Client: This site on a Transmembrane 9 superfamily member from Pentapetalae mixes greasy side chains, exposed backbone and charges of both signs. How does an antibody Fv satisfy them all?

The target: MREPQMCNIMCRVILDKKIAKEIKRKIDDDYRVNMILDNLPLVVPVRRMDQESSFLYQHGYLVGLKGIYAGSKDEKYFINNHLAFTVKYHKDLQTDSARIVGFEVKPFSVKHEYEGTWNDKTRLTTCDPHAKRTVTNSESPQEVEDKKEIIFTYDVEFETVT

The starting Fv: VH: QVQLVQSGAEVKKTGSSVKVSCKASGYLINFTEIHWVRQAPGQALEWMGHFDPKIGDIKYNDKFKGRVTLTVDRSMSTAYMELSSLRSEDTAMYYCKTGGGDLQYWGQGTMVTVSS VL: DIVMTQSPDSLAVSLGERATINCKSSQSLYKSLIKSSKLTWYQQKPGQPPKLLIYWASNRASGVPDRFSGSGSGTDFTLTISSLQAEDVAVYYCQNDKTLPLTFGQGTKVEIK

A model of the two together, with the target as the first chain:
């Protein structure tokens, strides 16, 4: 049985001006991040139709988005730094074996917070499995600018498909 | 500070449509799910659907059978809920809210009254 | 659809006494990712939108007084107000936050005896 994981910290990056500019360029280009799990491409499920419509799937997730704050004239750039993964599997009732049949993601932008000085044991206040808190929406998305600290996190959960 | 401000009360005839707006402060509308929930007088809350503008995900409660249309105008930081073919039982307070979990923000509500 | 059933429909409690509200779901709300149930409690006062009290069955939302606590898992849940205050007069709702469509209990009105 695969075990779900909540709020794994993947890495921490402090942007410089050059890297921030490059990320902004990729956001302007609608760059999508692709991943492969067990020969399955990463997809984002999108429901375009009401009622009985099937899901539409987009390959990869957008690395970021541009946004305008209400009353502001300046666009700002935000990075999708939290990934909620869903791994779908089919369980064969006869053999009790399982095959991975889907690899899906829901991206989020979140300005992570923590107390004290960063180290390899730091716990985030914005995403902490011990406090039973994960990213479900964002009060404050992660801006892309020079000197910004970006912490990448992910959840993994597993879902059976008949 | 995050705030959801909804449009004013509406009085509508049966068979018409209503479009309720929900303006978000800050960057919230661009990066979180917006849910629509209604409450008929003296009744429990009823979920109508949600829109996640990050990925374009829209989901509706089948109870409304295609009468609900959810949209987001990112440049105006505003979500919209349109309910068509209005019936008297659609008389309710309509709320927008952010998604579930530990932080939730609710609009103040928009009263929609449907009469013949 | 997950049916949420609250009991009692109304409750009169003396100031300072304990109020207990029960909620049952027709299907389990447990999520292994969070090792908890996706059950939410709201407080609603007249003329106001609902206010978040408890998320994931037992976690108090920010700014919610310690007298409010949630318990239970799976299909059976309880909201407890340990010492009822005058400002706690409201209708309380439980919500399935696990499976679409999101569904709410019918509400429990709490009054001062």
């Amino acid at each position: 049985m695969r075990e779900p994981q909540m709020c794994n910290i993947m890495c921490r990056v402090i942007l410089d001006k050059k890297i921030a500019k490059e990320i902004k360029r990729k956001i302007d280009d609608d760059y999508r991040v692709n991943m492969i799990l067990d020969n399955l491409p990463l997809v984002v499920p999108v429901r375009r139709m009401d009622q009985e419509s099937s899901f539409l799937y987009q390959h990869g997730y957008l690395v970021g988005l541009k946004g305008i704050y209400a009353g502001s004239k300046d666009e700002k750039y935000f990075i999708n730094n939290h990934l909620a993964f869903t791994v779908k599997y089919h369980k064969d009732l006869q053999t009790d074996s399982a095959r991975i049949v889907g690899f899906e993601v829901k991206p989020f932008s979140v300005k992570h917070e923590y107390e004290g000085t960063w180290n390899d044991k730091t716990r985030l206040t914005t995403c902490d499995p011990h406090a039973k808190r994960t990213v479900t929406n964002s009060e404050s998305p992660q801006e892309v600018e020079d000197k910004k600290e970006i912490i990448f996190t992910y959840d993994v959960e597993f879902e059976t498909v008949t | 500070q995050v705030q959801l401000v909804q449009s004013g009360a509406e009085v509508k005839k049966t068979g018409s449509s209503v479009k309720v707006s929900c303006k978000a402060s800050g960057y919230l509308i661009n990066f979180t799910e917006i849910h629509w929930v209604r409450q008929a007088p003296g009744q429990a809350l009823e979920w109508m659907g949600h829109f996640d503008p990050k990925i374009g995900d829209i989901k509706y409660n089948d109870k409304f059978k295609g009468r609900v249309t959810l949209t987001v105008d990112r440049s105006m930081s505003t979500a919209y809920m349109e309910l068509s073919s209005l019936r008297s039982e659609d008389t309710a307070m309509y709320y927008c809210k952010t998604g579930g979990g530990d932080l939730q923000y609710w609009g103040q509500g928009t009263m929609v009254t449907v009469s013949s | 659809d997950i049916v949420m059933t609250q009991s009692p429909d109304s409750l009169a409690v003396s100031l300072g006494e304990r109020a207990t509200i029960n909620c049952k779901s027709s299907q389990s709300l447990y999520k292994s990712l969070i090792k908890s149930s996706k059950l939410t409690w709201y407080q609603q006062k007249p003329g106001q939108p609902p206010k978040l009290l408890i998320y994931w069955a037992s976690n108090r939302a920010s700014g919610v007084p310690d007298r409010f606590s949630g318990s239970g898992s799976g299909t059976d849940f309880t909201l407890t107000i340990s010492s009822l205050q005058a400002e706690d007069v409201a209708v309380y709702y439980c919500q399935n936050d696990k499976t679409l469509p999101l569904t709410f209990g019918q509400g429990t009105k709490v009054e001062i005896k």

Consultant: Every structure and binding outcome here is a prediction from a modeled interface, not a measurement. Numbering runs sequentially along each chain. I label antibody residues heavy or light; the rest are the target's.

Client: What happens on changing heavy aspartate 52 to lysine?

Consultant: That is predicted to impair binding severely. The aspartate forms a salt bridge with target Lys106, so a lysine probably turns attraction into repulsion, though the variant cannot be placed reliably. The starting Fv remains the working design.

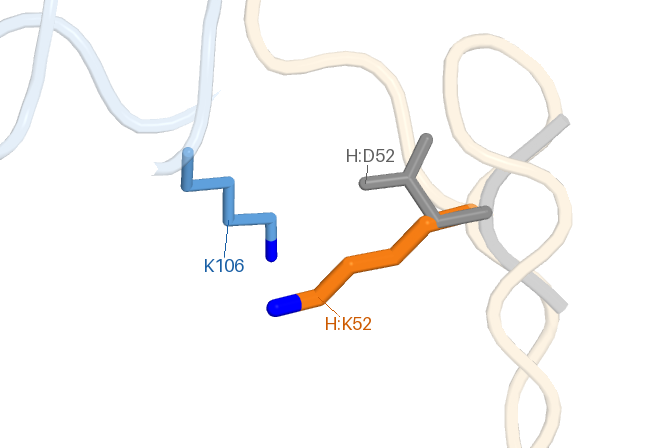
Heavy aspartate 52 to lysine, overlaid on the earlier pose, with the old side chain gray, the new orange and target Lys106 blue. Each close-up shows one of several predicted models, with close polar atoms joined by dashes; some don't hold up in repeat predictions, and the text doesn't count them.

Client: And heavy lysine 54 to glutamine, with heavy leucine 103 to arginine?

Consultant: The pair is expected to help, and enters the working design. In CDR-H2, glutamine stays against Leu65 and trades contact with Phe108 for a hydrogen bond to Asn80. In CDR-H3, arginine loses a backbone bond to Asn137 but still lies against Glu139, whose charge may suit it. CDR-H1 also gains bonds to the backbone of Ile68 and Ala70. Neither substitution can be credited alone.

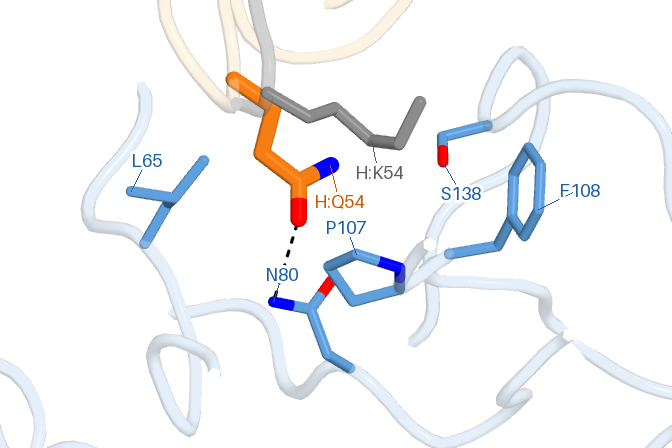
Heavy lysine 54 to glutamine, with target Leu65, Asn80 and Phe108.

Client: Light lysine 31 to valine?

Consultant: It is predicted to diminish binding. Valine cannot keep this CDR-L1 position's salt bridge to Glu157, and new contacts elsewhere with Arg47 and Lys132 apparently don't compensate. The lysine stays.

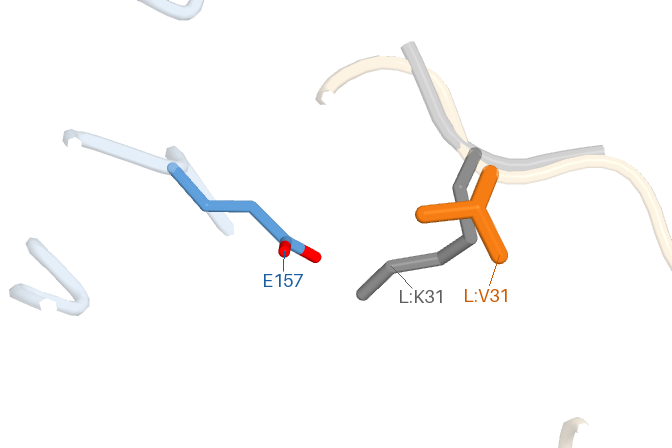
Light lysine 31 to valine, with target Glu157.

Client: What about heavy glutamine 54 to tyrosine, plus heavy aspartate 102 to glutamate?

Consultant: Together they are expected to reduce affinity sharply, so both are dropped. Tyrosine keeps the Asn80 bond, and glutamate keeps CDR-H3's salt bridge to Arg133. However, CDR-H1 loses contacts with Gly67, Ile68 and Ala70, suggesting that a larger side chain disturbs the fit at a distance.

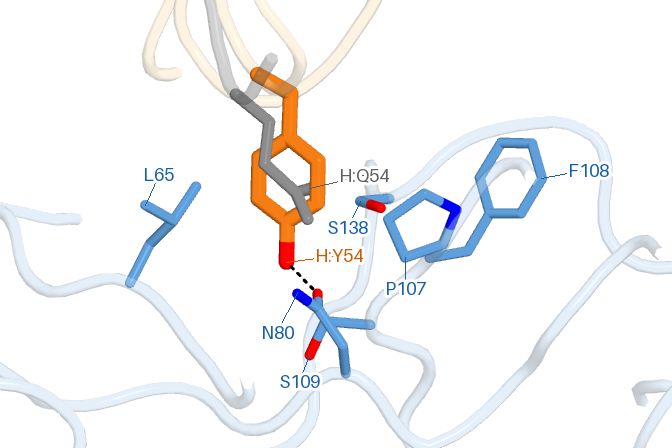
Heavy glutamine 54 to tyrosine, with target Leu65, Asn80 and Pro107.

Client: Heavy asparagine 30 to arginine, with heavy threonine 98 to leucine?

Consultant: This variant is expected to hurt badly and is set aside. The asparagine rests on Gly67 and bonds to the backbone of Ile68, while the threonine grazes Glu139. Bulkier replacements may not fit, but without a dependable pose that is conjecture.

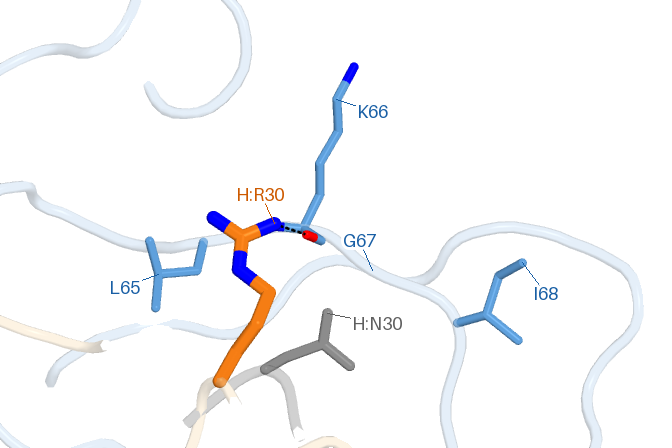
Heavy asparagine 30 to arginine, with target Gly67 and Ile68.

Client: How does heavy tyrosine 27 to isoleucine fare?

Consultant: It is predicted to improve binding and joins the working design. The tyrosine covers Gly67, Ile68, Tyr69, Lys76 and Phe78, whereas isoleucine hardly reaches the target. Neighboring heavy Leu28 leaves Glu139 and takes over Gly67, Ile68 and Tyr69. Leucine plausibly suits that uncharged stretch well enough to outweigh CDR-H1's lost backbone bond to Ala70.

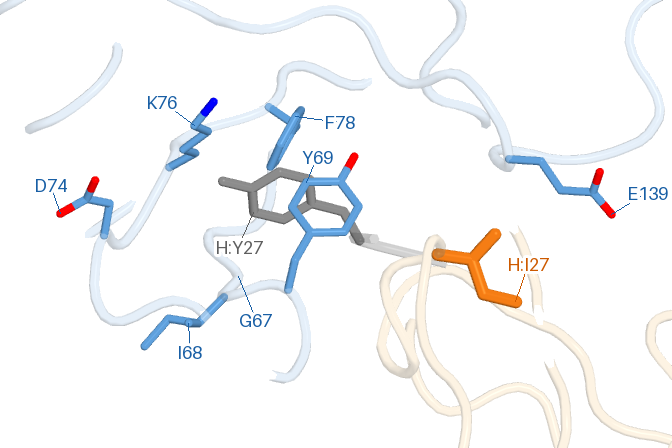
Heavy tyrosine 27 to isoleucine, with target Gly67, Ile68, Tyr69 and Glu139.

Client: Heavy glutamine 54 to lysine, with heavy glycine 56 to aspartate?

Consultant: Predicted binding is about level, so the working design stands. Lysine exchanges the Asn80 bond for one to the backbone of Pro107, perhaps an even trade. Heavy position 56 only brushes Val46 either way.

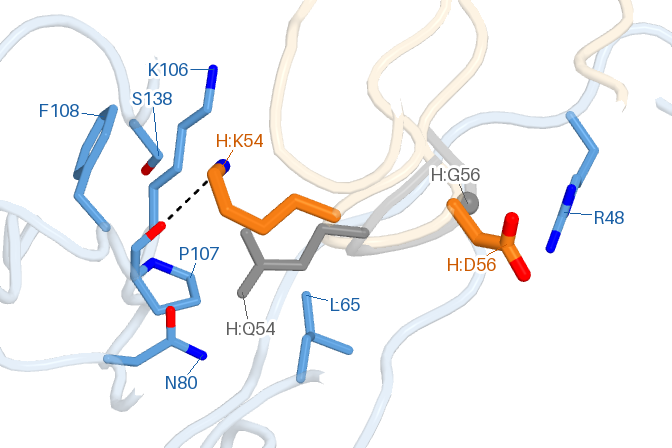
Heavy glutamine 54 to lysine and glycine 56 to aspartate, with target Asn80 and Pro107.

Client: And heavy asparagine 30 to leucine, with heavy glutamine 54 to arginine?

Consultant: These are predicted to impair binding, and neither is kept. Leucine touches Leu65 but cannot make the asparagine's hydrogen bond, which now goes to the backbone of Lys66. Arginine bonds to the Pro107 backbone but brings positive charge close to Lys106. Either cost could be responsible.

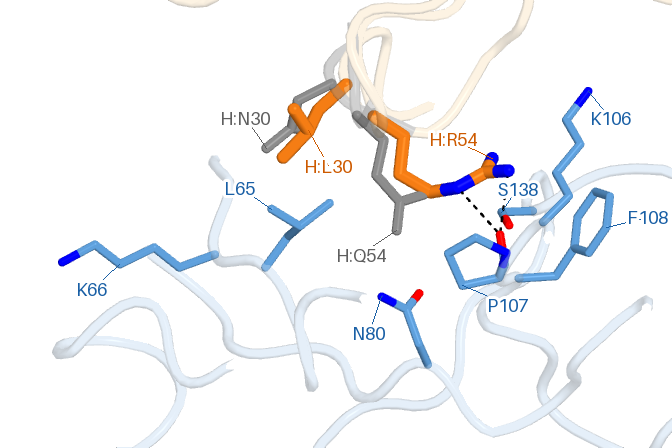
Heavy asparagine 30 to leucine and glutamine 54 to arginine, with target Lys66 and Lys106.

Client: Heavy isoleucine 58 to serine, plus heavy threonine 98 to histidine?

Consultant: That combination is expected to hurt and is left behind. Serine gives up CDR-H2's packing against Met49, probably because it is too short. Histidine, like threonine, scarcely meets Glu139, though it may share the blame.

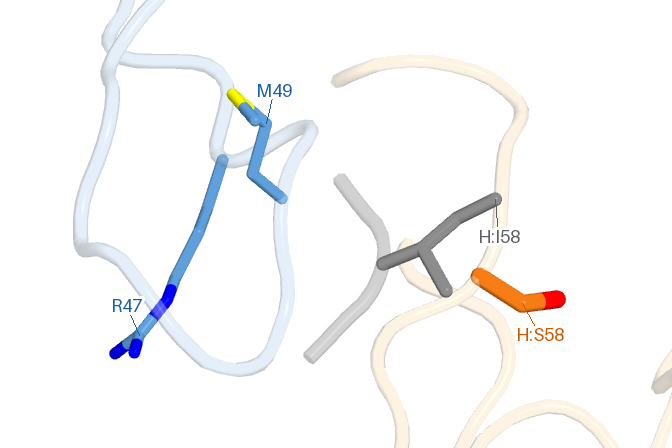
Heavy isoleucine 58 to serine, with target Arg47 and Met49.

Client: What of heavy glycine 26 to leucine, with heavy glutamine 54 to leucine?

Consultant: They are predicted to diminish binding greatly, so the working design holds. Heavy Leu26 finds no lasting partner, and heavy Leu54 keeps Leu65 but cannot bond to Asn80. CDR-H1 also loses contacts with Lys66 and Ile68, possibly because its shape depends on glycine's flexibility.

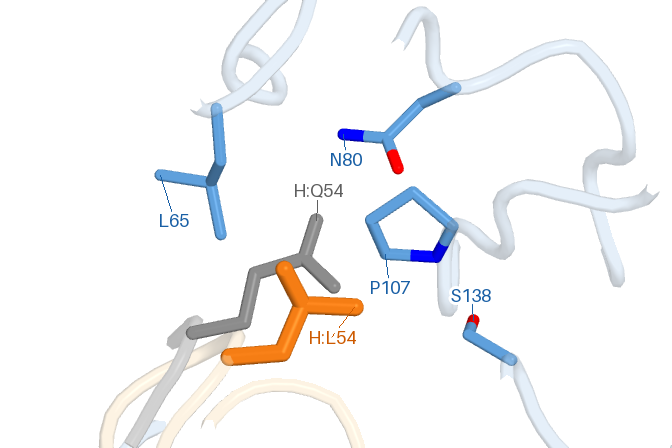
Heavy glutamine 54 to leucine, with target Leu65 and Asn80.

Client: Heavy asparagine 30 to glutamine?

Consultant: Affinity is expected to stay much the same. The longer amide still bonds to the Lys66 backbone, and its added contact with Leu65 brings no evident benefit. Asparagine remains.

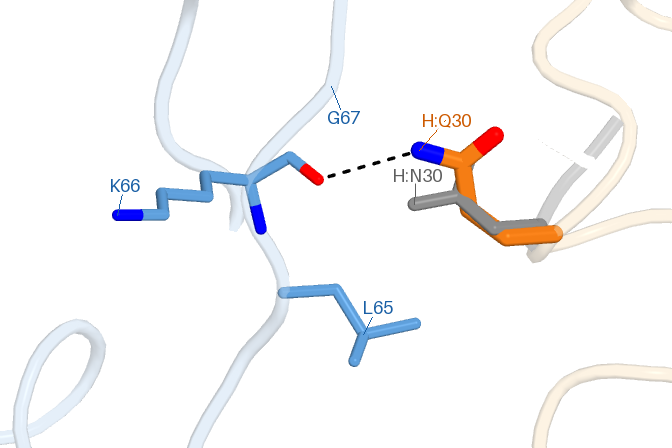
Heavy asparagine 30 to glutamine, with target Leu65 and Lys66.

Client: Heavy isoleucine 55 to threonine, alongside heavy glycine 99 to alanine?

Consultant: Little change in binding is predicted, and neither is adopted. Threonine keeps Val44 while releasing Val46 and Pro107, which suggests some tolerance in this hydrophobic patch. Heavy position 99 makes no stable contact before or after.

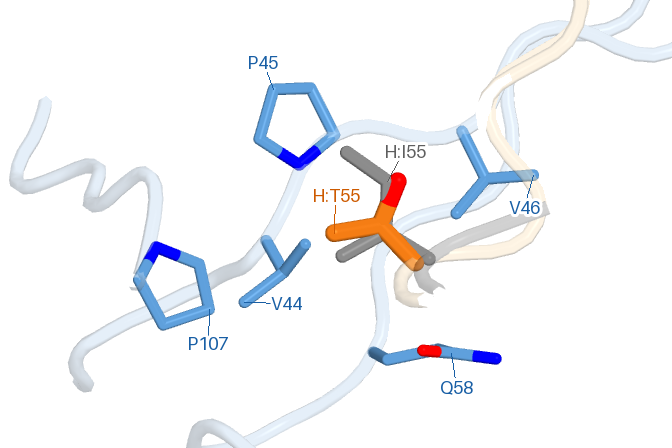
Heavy isoleucine 55 to threonine, with target Val44, Val46 and Pro107.

Client: Light lysine 35 to glutamate?

Consultant: It leaves predicted binding essentially unchanged, so lysine stays. A backbone hydrogen bond to Lys132 gives way to packing and a salt bridge with that residue. The cost of stripping water from both charges may cancel their attraction.

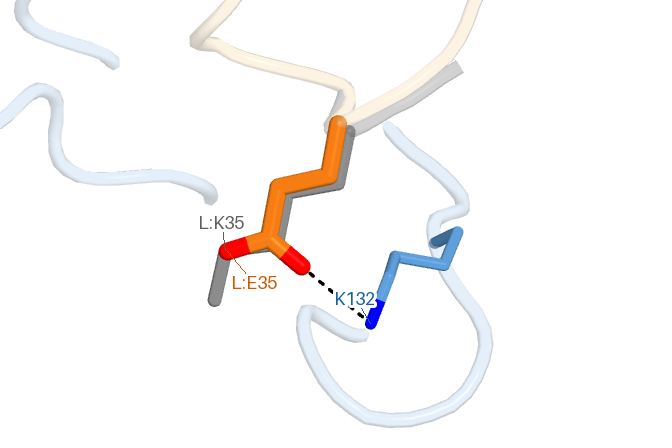
Light lysine 35 to glutamate, with target Lys132.

Client: How about light serine 32 to tyrosine, with light leucine 33 to valine?

Consultant: This pair is expected to reduce affinity substantially and is discarded. Tyrosine touches Pro4, just as serine does. Valine retains Pro4 and Glu157 but loses the leucine's contacts with Met6 and Asp155, so its shorter reach is a likely cause.

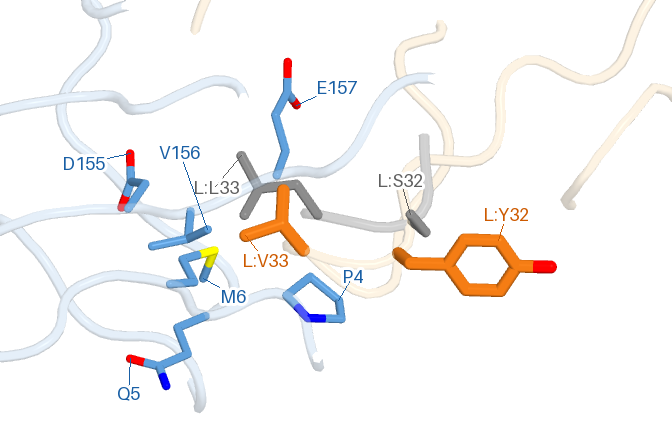
Light serine 32 to tyrosine and leucine 33 to valine, with target Pro4, Met6 and Asp155.

Client: Heavy isoleucine 58 to glutamine, and heavy lysine 59 to alanine?

Consultant: The variant is predicted to boost binding and becomes the working design. Glutamine preserves the packing against Met49. The lysine has no consistent partner, and removing its charge may ease the approach of Arg47, which alanine skims and heavy Asp57 now presses against. Heavy Thr98 also gains a hydrogen bond to Glu139. Either substitution could supply the benefit.

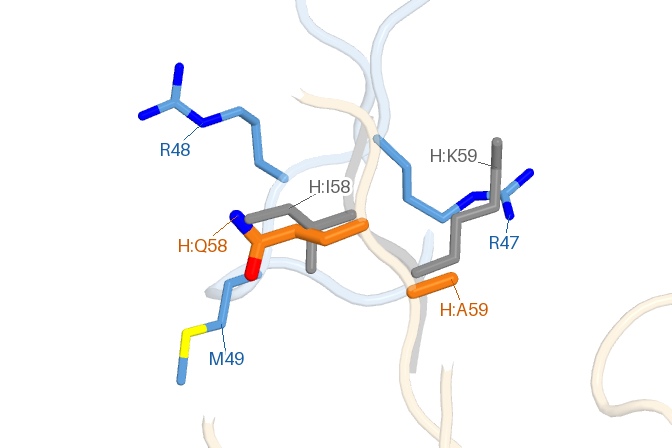
Heavy isoleucine 58 to glutamine and lysine 59 to alanine, with target Arg47 and Met49.

Client: Heavy glutamine 54 to tryptophan, with light leucine 33 to tryptophan?

Consultant: These are expected to hurt considerably, and neither carries forward. Heavy Trp54 spreads onto Leu62 and Pro107 but forfeits the Asn80 bond. Light Trp33 bonds to Glu157 but loses Asp155, and heavy Thr98 loses its Glu139 bond. The large rings may add packing at the expense of polar fit.

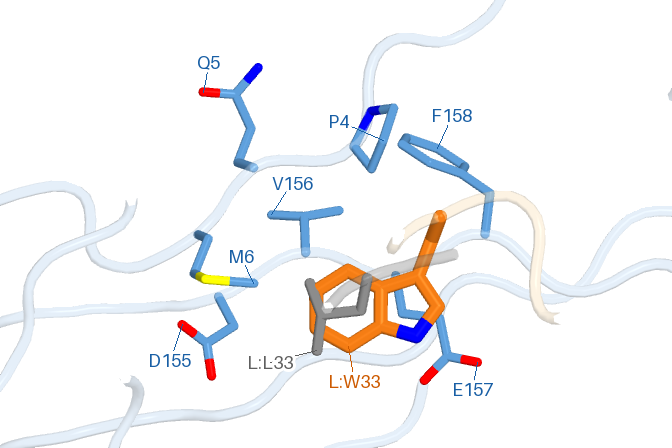
Light leucine 33 to tryptophan, with target Met6, Asp155 and Glu157.

Client: And heavy isoleucine 27 to tyrosine, with heavy glutamine 58 to isoleucine?

Consultant: Restoring those residues is predicted to impair binding, so the working design is retained. Heavy position 58 contacts Met49 either way. Tyrosine reclaims Gly67, Ile68 and Tyr69, sending heavy Leu28 back to Glu139, which fits the idea that leucine serves that stretch better.

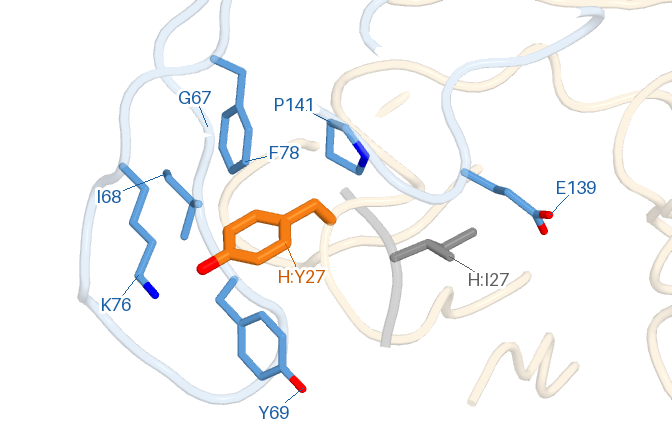
Heavy isoleucine 27 to tyrosine, with target Gly67, Ile68, Tyr69 and Phe78.

Client: Which design comes out best?

Consultant: The one carrying heavy Ile27, Gln54, Gln58, Ala59 and Arg103, with the light chain unchanged. Together these are expected to enhance affinity greatly over the start.

Its sequence: VH: QVQLVQSGAEVKKTGSSVKVSCKASGILINFTEIHWVRQAPGQALEWMGHFDPQIGDQAYNDKFKGRVTLTVDRSMSTAYMELSSLRSEDTAMYYCKTGGGDRQYWGQGTMVTVSS VL: DIVMTQSPDSLAVSLGERATINCKSSQSLYKSLIKSSKLTWYQQKPGQPPKLLIYWASNRASGVPDRFSGSGSGTDFTLTISSLQAEDVAVYYCQNDKTLPLTFGQGTKVEIK

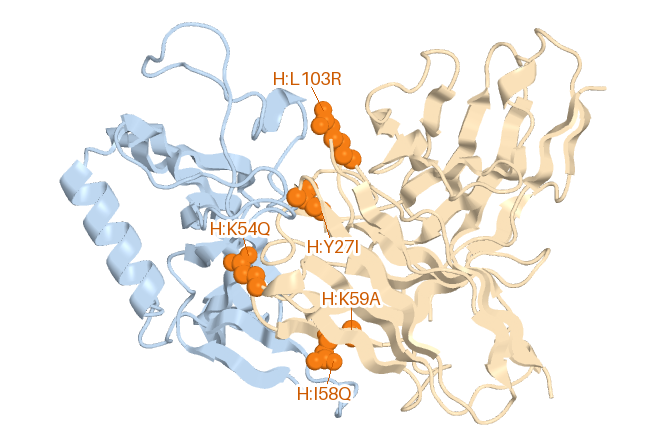
The final complex, target pale blue and binder pale orange, with side chains that differ from the start as orange spheres.

Client: So what does this target want?

Consultant: The predictions favor aliphatic residues at heavy 27 and 28, letting leucine cover Gly67 through Tyr69, while heavy Phe31 rests on Leu65 and Phe78. They favor an amide at heavy 30 for the target's backbone, and a slender hydrogen-bond donor at heavy 54, either glutamine or lysine. Heavy 58 seems to need enough length for Met49, with a small neutral neighbor at heavy 59, and light 33 suits leucine.

Keep heavy Asp52 and the charge pairs of light Lys31 with Glu157 and heavy Asp102 with Arg133. Avoid aromatics, leucine or arginine at heavy 54, leucine or arginine at heavy 30, and resizing light 33, though those warnings all come from paired substitutions. Extra contacts alone do not reliably improve predicted binding here.